# Reading side-chain replacements in a nanobody against a DUF86 protein

The target was a bacterial DUF86 domain-containing protein: MPDLEIIEKRIASFIEDLQNLKKYQNVTAEDIKKDKDILWILERGIYLLIQNLLDMLAHIVSADFNEKWDSYSDINEILVKHSMITEEDKMVLNQMAGFRNRLSHEYLSLDTNVLINIINNRLTDFSKFLLIIKNYCNL

The starting binder was a nanobody of 116 residues: QLQLVESGGGLVQAGGSMRLSCAASGSISRYIMGWHRQAPGKQRELVAAIFRRATAYDDSVKGRFTISRDNTKNTVYLQMNSLKVEDTAVYYCARLGDNDWDYAYWGQGTQVTVSS

The two are predicted to dock like this:
């Protein structure tokens, strides 16, 4: 059984971070050129959302599915096996894990257009996975 | 429709304290609730969120503000200590919608004015 106190705390923090990023919906490349602090906010915010989401899923797998894993890709595969997510959901989560890994290399950054696309078009993916977690945990 | 009604705002001197209340017309127990604020000329921003027992805070208010809830009264609170002039705003209580994307239910707001 997952530790619900841990999950609840991560959900509260996740929503705070998501709402802060939503302030930047409709951001343009020109906005970032004028204010480089926006770039730092987007990169850190996206990193924290992905990290928090994947950690909640890993906690569930470790607590309830009793399967060994070495990577987030393994976690996502196990989630499909147990019908918690679809194959399409797995593809999105694997993309998120890849984005987080690239952001972890401090001397490498994502193309600004990728960040803009995530902020403008992909934030709902995070909300969808949050709902999946809440429903699984009966929260 | 769920209705949210804020109360407790007013005028307070810097360094003072104030407690806001948000009474809901229905159950809030399984929902993410938030306090937002909007200063003149600024966008509305999340101040604090609560989900069950867990809380999160904007960095500008950490250590000074405390969000809490009483599910038996369907009420959310915001205790605000060590108030600063920068905290002057209209404060809104809100509930996240069923899809966990947008705050879908909003109160009318309560004015908090912090004087120097």
């Amino acid at each position: 059984m997952p530790d619900l106190e841990i999950i609840e705390k991560r959900i509260a923090s996740f929503i705070e971070d998501l709402q802060n990023l939503k302030k930047y919906q409709n951001v343009t490349a020109e906005d970032i050129k004028k204010d480089k602090d926006i770039l730092w906010i987007l990169e850190r915010g996206i990193y924290l959302l992905i990290q928090n989401l994947l950690d909640m899923l890993a906690h569930i797998v470790s607590a309830d599915f009793n399967e060994k894993w070495d990577s987030y890709s393994d976690i996502n595969e196990i989630l499909v096996k147990h019908s918690m997510i679809t194959e399409e959901d797995k593809m999105v989560l694997n993309q998120m894990a890849g984005f987080r890994n690239r952001l972890s290399h401090e001397y490498l950054s994502l193309d600004t257009n990728v960040l803009i696309n995530i902020i403008n078009n992909r934030l709902t993916d995070f909300s969808k996975f949050l709902l999946i977690i809440k429903n699984y945990c009966n929260l | 429709q769920l209705q949210l009604v804020e109360s407790g705002g007013g005028l307070v001197q810097a360094g003072g304290s104030m407690r806001l209340s948000c009474a809901a017309s229905g159950s809030i127990s399984r929902y993410i609730m938030g306090w937002h604020r909007q200063a003149p000329g600024k966008q509305r921003e999340l101040v604090a969120a609560i989900f069950r027992r867990a809380t999160a805070y904007d960095d500008s208010v950490k250590g000074r503000f405390t969000i809490s809830r009483d599910n038996t009264k369907n009420t959310v609170y915001l205790q605000m200590n060590s108030l600063k002039v920068e905290d002057t705003a209209v404060y809104y209580c809100a509930r996240l919608g069923d899809n966990d994307w947008d705050y879908a239910y909003w109160g009318q707001g309560t004015q908090v004015t912090v004087s120097s």

The site comprised two helical stretches of the target, E8 to K23 and L123 to K134, plus the loop residue L139. Hydrophobic residues such as I15, L18 and L130 lay among charged ones such as E8, E16 and K22. All structures and outcomes here are a model's predictions, plausible but not verified by measurement.

Numbering is sequential along each chain, not by an antibody scheme. Each variant was built on the reference, the best binder so far, and compared with it.

## The CDR2 and CDR3 loops

The first variant combined R to K at position 52, T to W at 55, D to W at 100 and W to Q at 101. R52 and D100 had formed salt bridges with target E8 and K134, T55 had grazed A12, and W101 had lain against L18, K22, L123, T124 and S127. Under these replacements, predicted affinity moved sharply downward. No reliable pose emerged, perhaps because a charge pair and a broad aromatic contact were removed together.

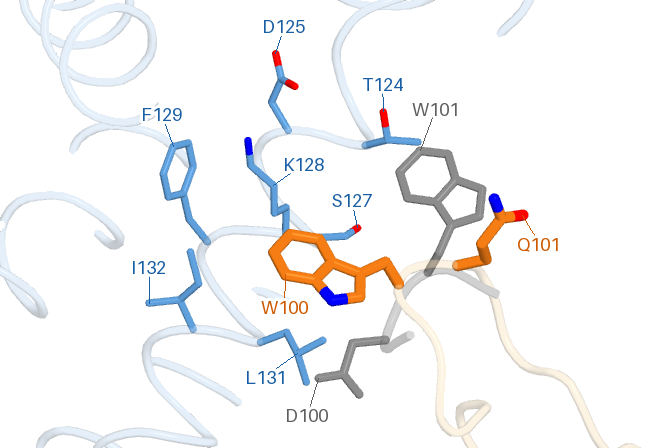
Replacements at 100 and 101 overlaid on the reference pose near target S127 and L131, with old side chains gray, new ones orange and target residues blue. Dashes in these pictures mark polar contacts in a single prediction; the text counts only contacts that most of the models share.

The next made R to Y at position 53, T to W at 55, A to N at 56 and W to Y at 101. R53 had brushed target E8, while A56 had rested on A12 and E16. The complex was predicted to form far less readily. Its geometry was uncertain, though larger residues at 55 and 56 may have crowded the helix.

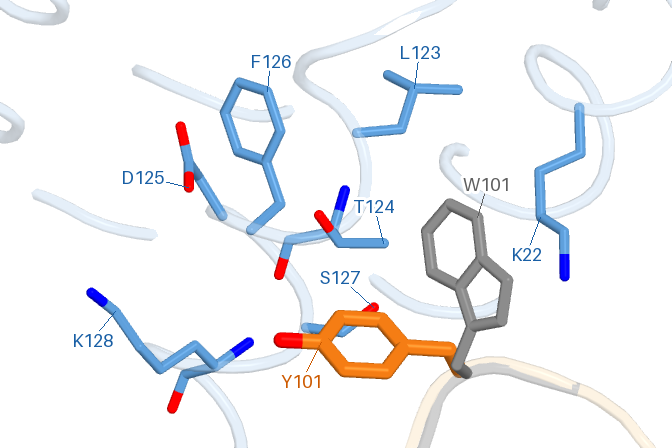
W to Y at position 101, overlaid on the reference pose near target K22 and T124.

A to L at position 54, which had contacted target E8 and K9, came with D to G at 100, which had contacted L130 and K134. This variant was expected to bind much more loosely. It could not be placed reliably; leucine may have been too bulky, and glycine could not keep the salt bridge.

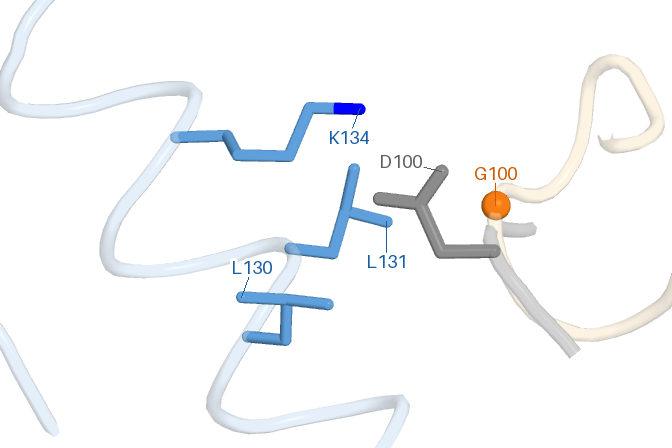
D to G at position 100, overlaid on the reference pose near target L130 and K134.

Another variant carried F to G at position 51, D to Y at 100 and Y to Q at 103. F51 had covered target E8, I11, K134 and L139, and Y103 had met Q19. The variant lost much of its predicted affinity. No dependable pose remained, plausibly because the F51 ring had linked both stretches of the site.

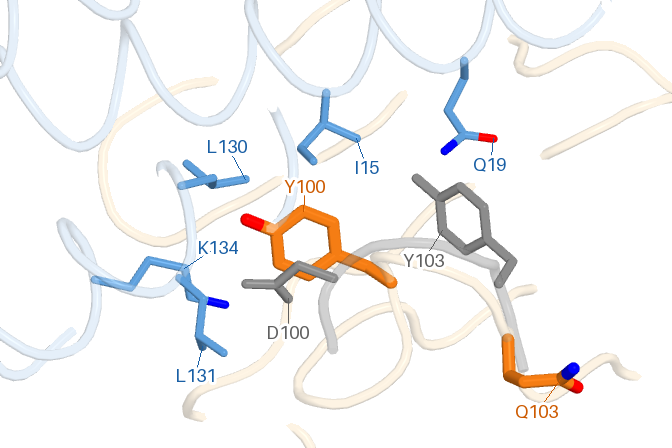
Replacements at 100 and 103, overlaid on the reference pose near target Q19 and K134.

W to N at position 101 and D to W at 102 changed two neighbors of target K22, with which D102 had formed a salt bridge. Computed affinity fell steeply. The complex was unresolved, but the new tryptophan presumably could not make up for the lost packing and charge.

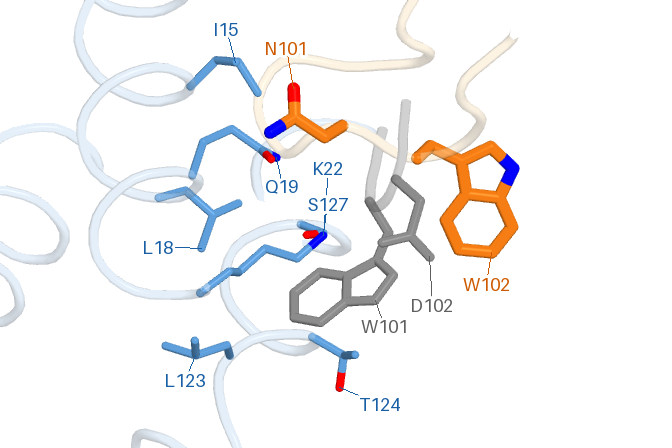
Replacements at 101 and 102, overlaid on the reference pose near target L18 and K22.

R to G at position 30, in CDR1, accompanied A to V at 54 and W to F at 101. R30 had only skimmed target K134. The modelled complex formed much less readily. Without a trustworthy pose, the contacts could not say which replacement was responsible.

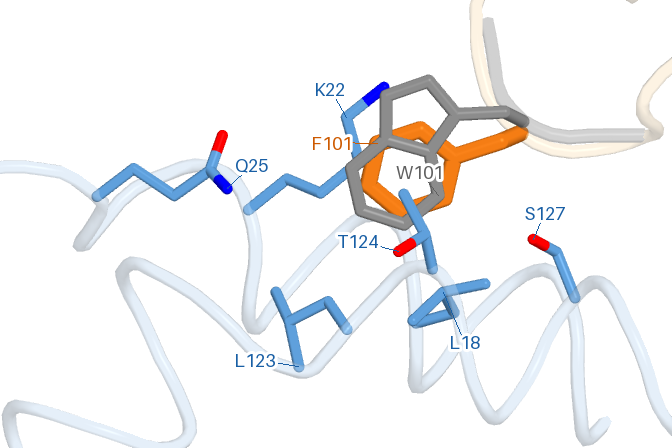
W to F at position 101, near target L18, K22 and L123.

R to G at position 30 was then combined with I to A at 32, A to Y at 56 and N to T at 99. I32 had leaned on target I15, and N99 had just reached S127. Predicted binding was far looser. No clear pose was found; tyrosine may have overfilled the space that alanine had occupied.

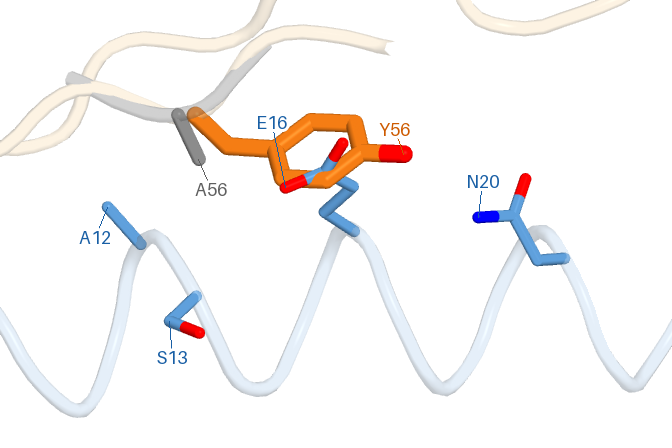
A to Y at position 56, overlaid on the reference pose near target A12 and E16.

W to F at position 101 and Y to F at 103 altered the rings beside target L18 and Q19, respectively. This variant gained predicted affinity and became the reference. F101 now lay against target I15, S127, L130, L131 and K134, keeping a backbone hydrogen bond to K22, while F103 reached I15 as well as Q19. Rings without polar groups probably suited this hydrophobic patch, although neither replacement was tested alone.

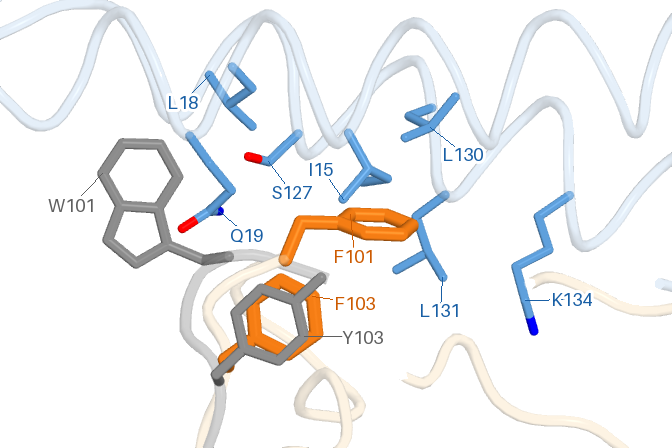
Phenylalanine replacements at 101 and 103, near target I15, Q19 and L130.

## Around target E8, I15 and K134

Next came R to M at position 52, D to E at 100 and D to R at 102. R52 and D102 had paired with target E8 and K22, and D100 had made a backbone hydrogen bond to S127. Expected affinity moved far downward. The binder had no settled placement, possibly because two salt bridges were removed and R102 would repel target K22.

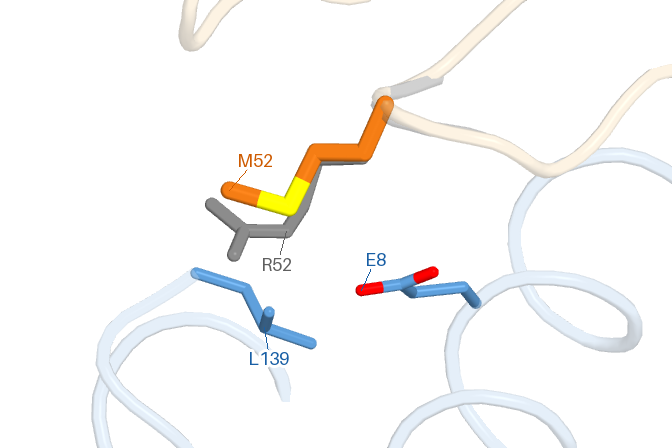
R to M at position 52, overlaid on the reference pose near target E8 and L139.

A further variant joined R to S at position 53, L to Q at 96, D to N at 98 and F to V at 101. R53 had formed a salt bridge with target E8, L96 and F101 had both pressed on I15, and D98 had grazed L131. The complex was predicted to form far more readily, making this the reference. V101 still touched target I15, S127, L130 and L131, while binder R30 gained a backbone hydrogen bond to K134 and I32 reached I11. The replaced residues themselves lost contacts, so the contacts did not readily explain the gain.

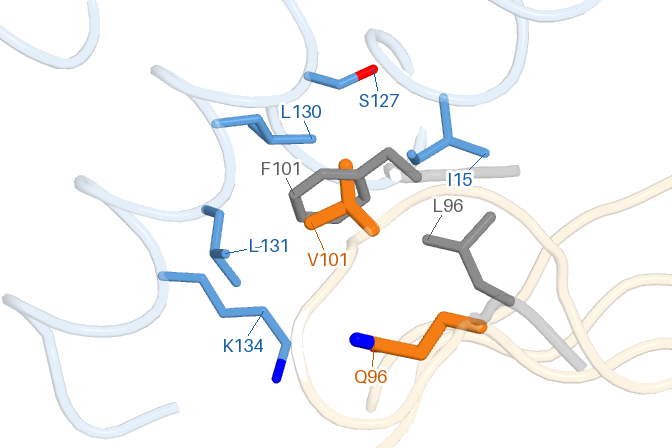
F to V at position 101 and L to Q at 96, near target I15 and K134.

R to G at position 30, I to G at 32, S to R at 53 and A to Y at 56 followed. The old residues had touched target K134, I11 and I15, E8 (faintly), and A12 and E16, respectively. The binder was modelled as binding much more loosely. Its pose was uncertain; two glycines may have slackened CDR1 while tyrosine crowded the helix.

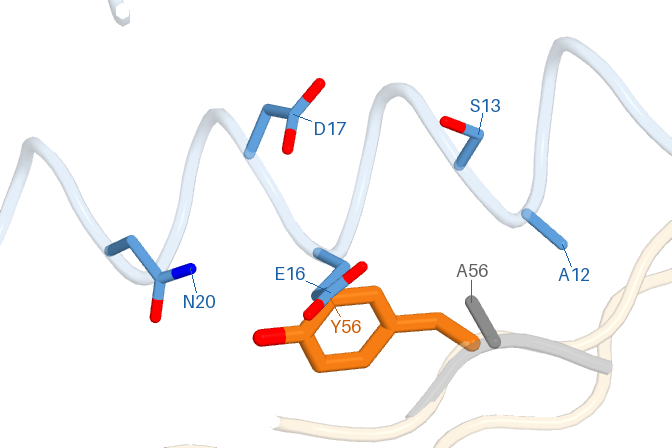
A to Y at position 56, overlaid on the reference pose near target A12 and E16.

Another combination was R to T at position 30, F to I at 51, A to H at 54 and D to W at 102. F51 had still spanned the site, and D102 had engaged target K22 and S127. The variant lost predicted affinity heavily. T30 kept the backbone bond and H54 hydrogen-bonded to target E8, but I51 touched only I11, and W102 packed against K22 without a salt bridge. The added contacts apparently could not offset these losses.

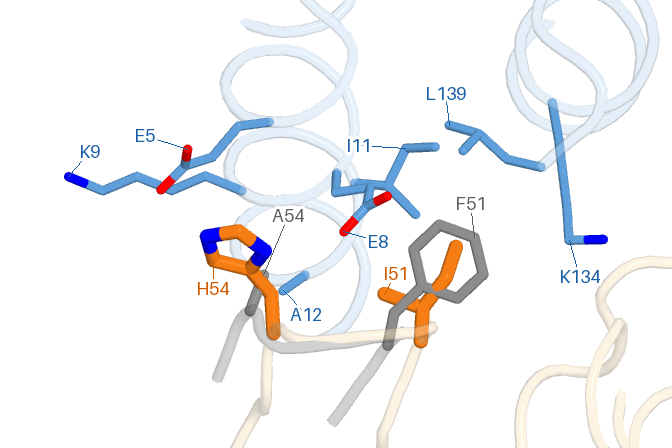
F to I at position 51 and A to H at 54, near target E8 and I11.

## Along target A12, I15 and E16

R to G at position 30 returned with A to L at 56, Q to L at 96 and N to D at 99. R30 had bonded to target K134, while Q96 and N99 had merely brushed K134 and L131. Predicted affinity dropped sharply. L56 still met target A12 and E16, L96 reached I15 and D99 made a backbone bond to S127, but G30 held no steady contact. The pose shifted and binder Q43 left target K23, perhaps to accommodate the leucine at 56.

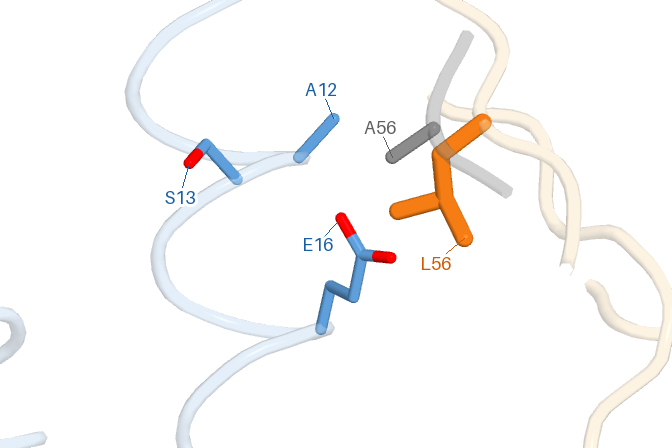
A to L at position 56, near target A12, S13 and E16.

R to L at position 30, A to S at 54 and A to V at 56 changed residues facing target K134, E8 and K9, and A12 and E16. The complex was expected to form less readily. L30 kept its backbone bond and S54 hydrogen-bonded to target E8, but binder D58 lost its backbone bond to E16. Even modest extra bulk may have disturbed the fit of CDR2.

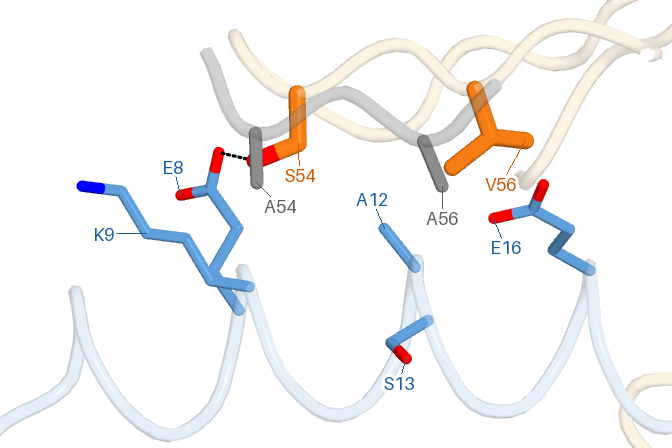
A to S at position 54 and A to V at 56, near target E8 and A12.

I to A at position 32 came with Q to L at 96 and N to D at 98. I32 had contacted target I11 and I15, Q96 had skimmed K134, and N98 had lacked a steady partner. This variant was predicted to bind more tightly and became the reference. A32 scarcely reached target I15, but L96 packed against it; binder S53 and N99 gained hydrogen bonds to E8 and S127, although R52 lost its salt bridge. Leucine may have covered I15 in place of I32, though it had not rescued the earlier variant carrying L56.

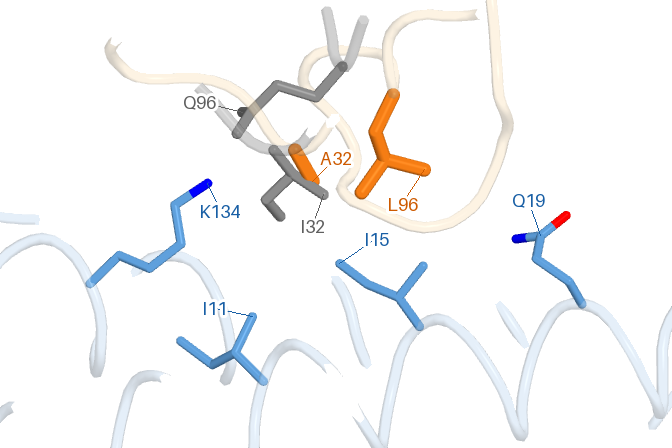
I to A at position 32 and Q to L at 96, near target I11 and I15.

The next variant made A to V at position 54, L to D at 96, V to F at 101 and D to G at 102. In this reference, V101 had sat against target L18, L123 and T124, with L96 on I15 and D102 paired with K22. The variant lost a great deal of computed affinity. No credible pose emerged; placing a charge beside target I15 and deleting a salt bridge were both likely costs.

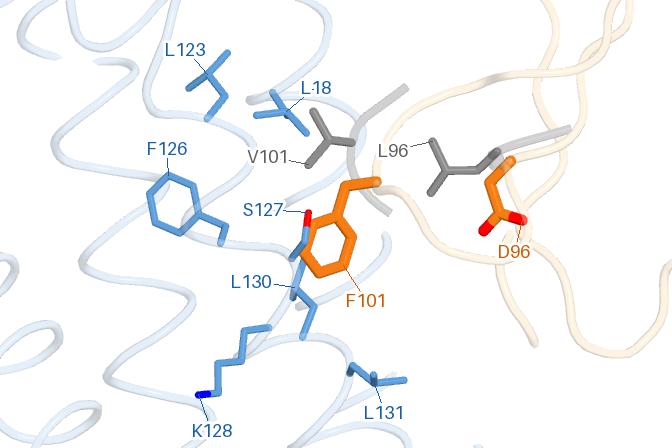
Replacements at 96 and 101, overlaid on the reference pose near target L18 and L130.

A to V at position 54 and L to D at 96 were also tried with A to Y at 56 and N to D at 99. Both alanines had hugged the target helix, and N99 had made a backbone bond to S127. Modelled affinity moved far downward. The pose was again undetermined, with crowding and a buried charge as possible causes.

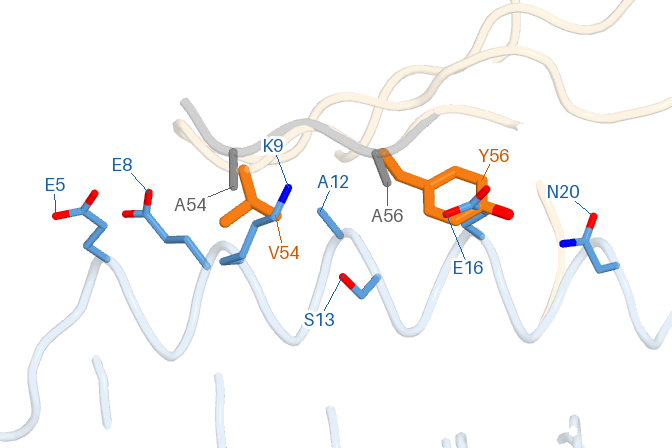
Replacements at 54 and 56, overlaid on the reference pose near target E8, A12 and E16.

A to Y at position 56, which had touched target A12 and E16, was paired with V to F at 101, which had touched L18, L123 and T124. The complex was predicted to form far less readily. F101 added contacts with target K22 and S127, but Y56 met only E16, and binder framework residues Q43 and E45 lost their packing and salt bridge, respectively, with K23. Since an earlier reference had carried F101, tyrosine seemed the likelier cause, perhaps by levering the framework away.

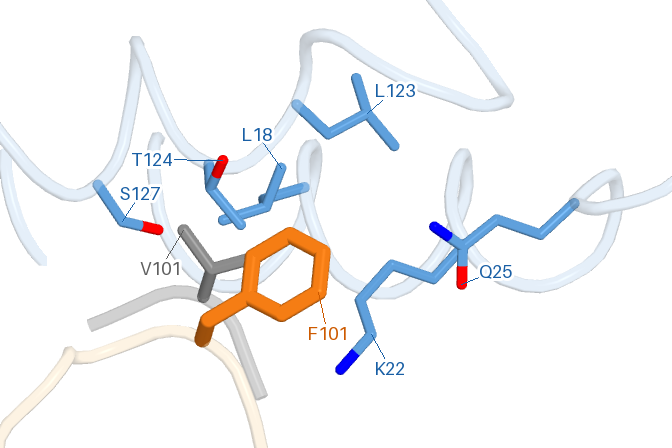
V to F at position 101, near target L18, K22 and L123.

## The whole interface

The best design overall had this sequence: QLQLVESGGGLVQAGGSMRLSCAASGSISRYAMGWHRQAPGKQRELVAAIFRSATAYDDSVKGRFTISRDNTKNTVYLQMNSLKVEDTAVYYCARLGDNDVDFAYWGQGTQVTVSS

It differed from the start by I to A at position 32, R to S at 53, W to V at 101 and Y to F at 103. Its predicted binding was far better, and its interface was modelled with confidence.

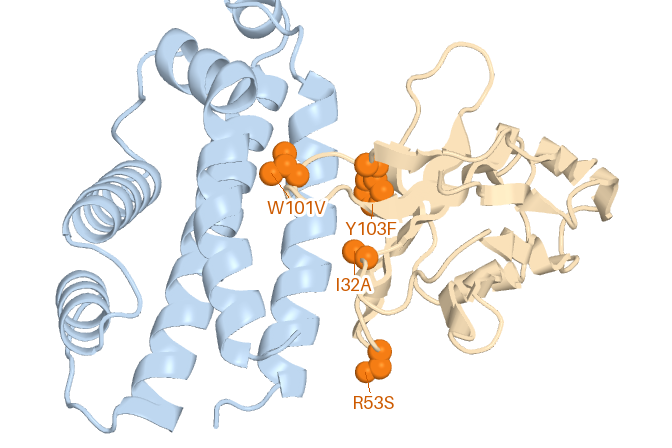
The final complex, with the target pale blue, the binder pale orange and side chains that differ from the start as orange spheres.

The predictions favor a binder with a hydrophobic center: an aromatic F51 spanning target I11 and L139, L96 and F103 on I15, and a compact V101 beside L18 and L123. Around it, they favor acidic residues at binder positions 45, 100 and 102, facing target K23, K134 and K22, and a small hydrogen-bonding residue at 53, facing E8.

They also favor alanine at binder positions 54 and 56, close against the helix. Every variant that enlarged either fared worse, although always alongside other replacements. With the same caveat, the predictions argue against glycine at 30, loss of the ring at 51, aspartate at 96 and loss of the acid at 102.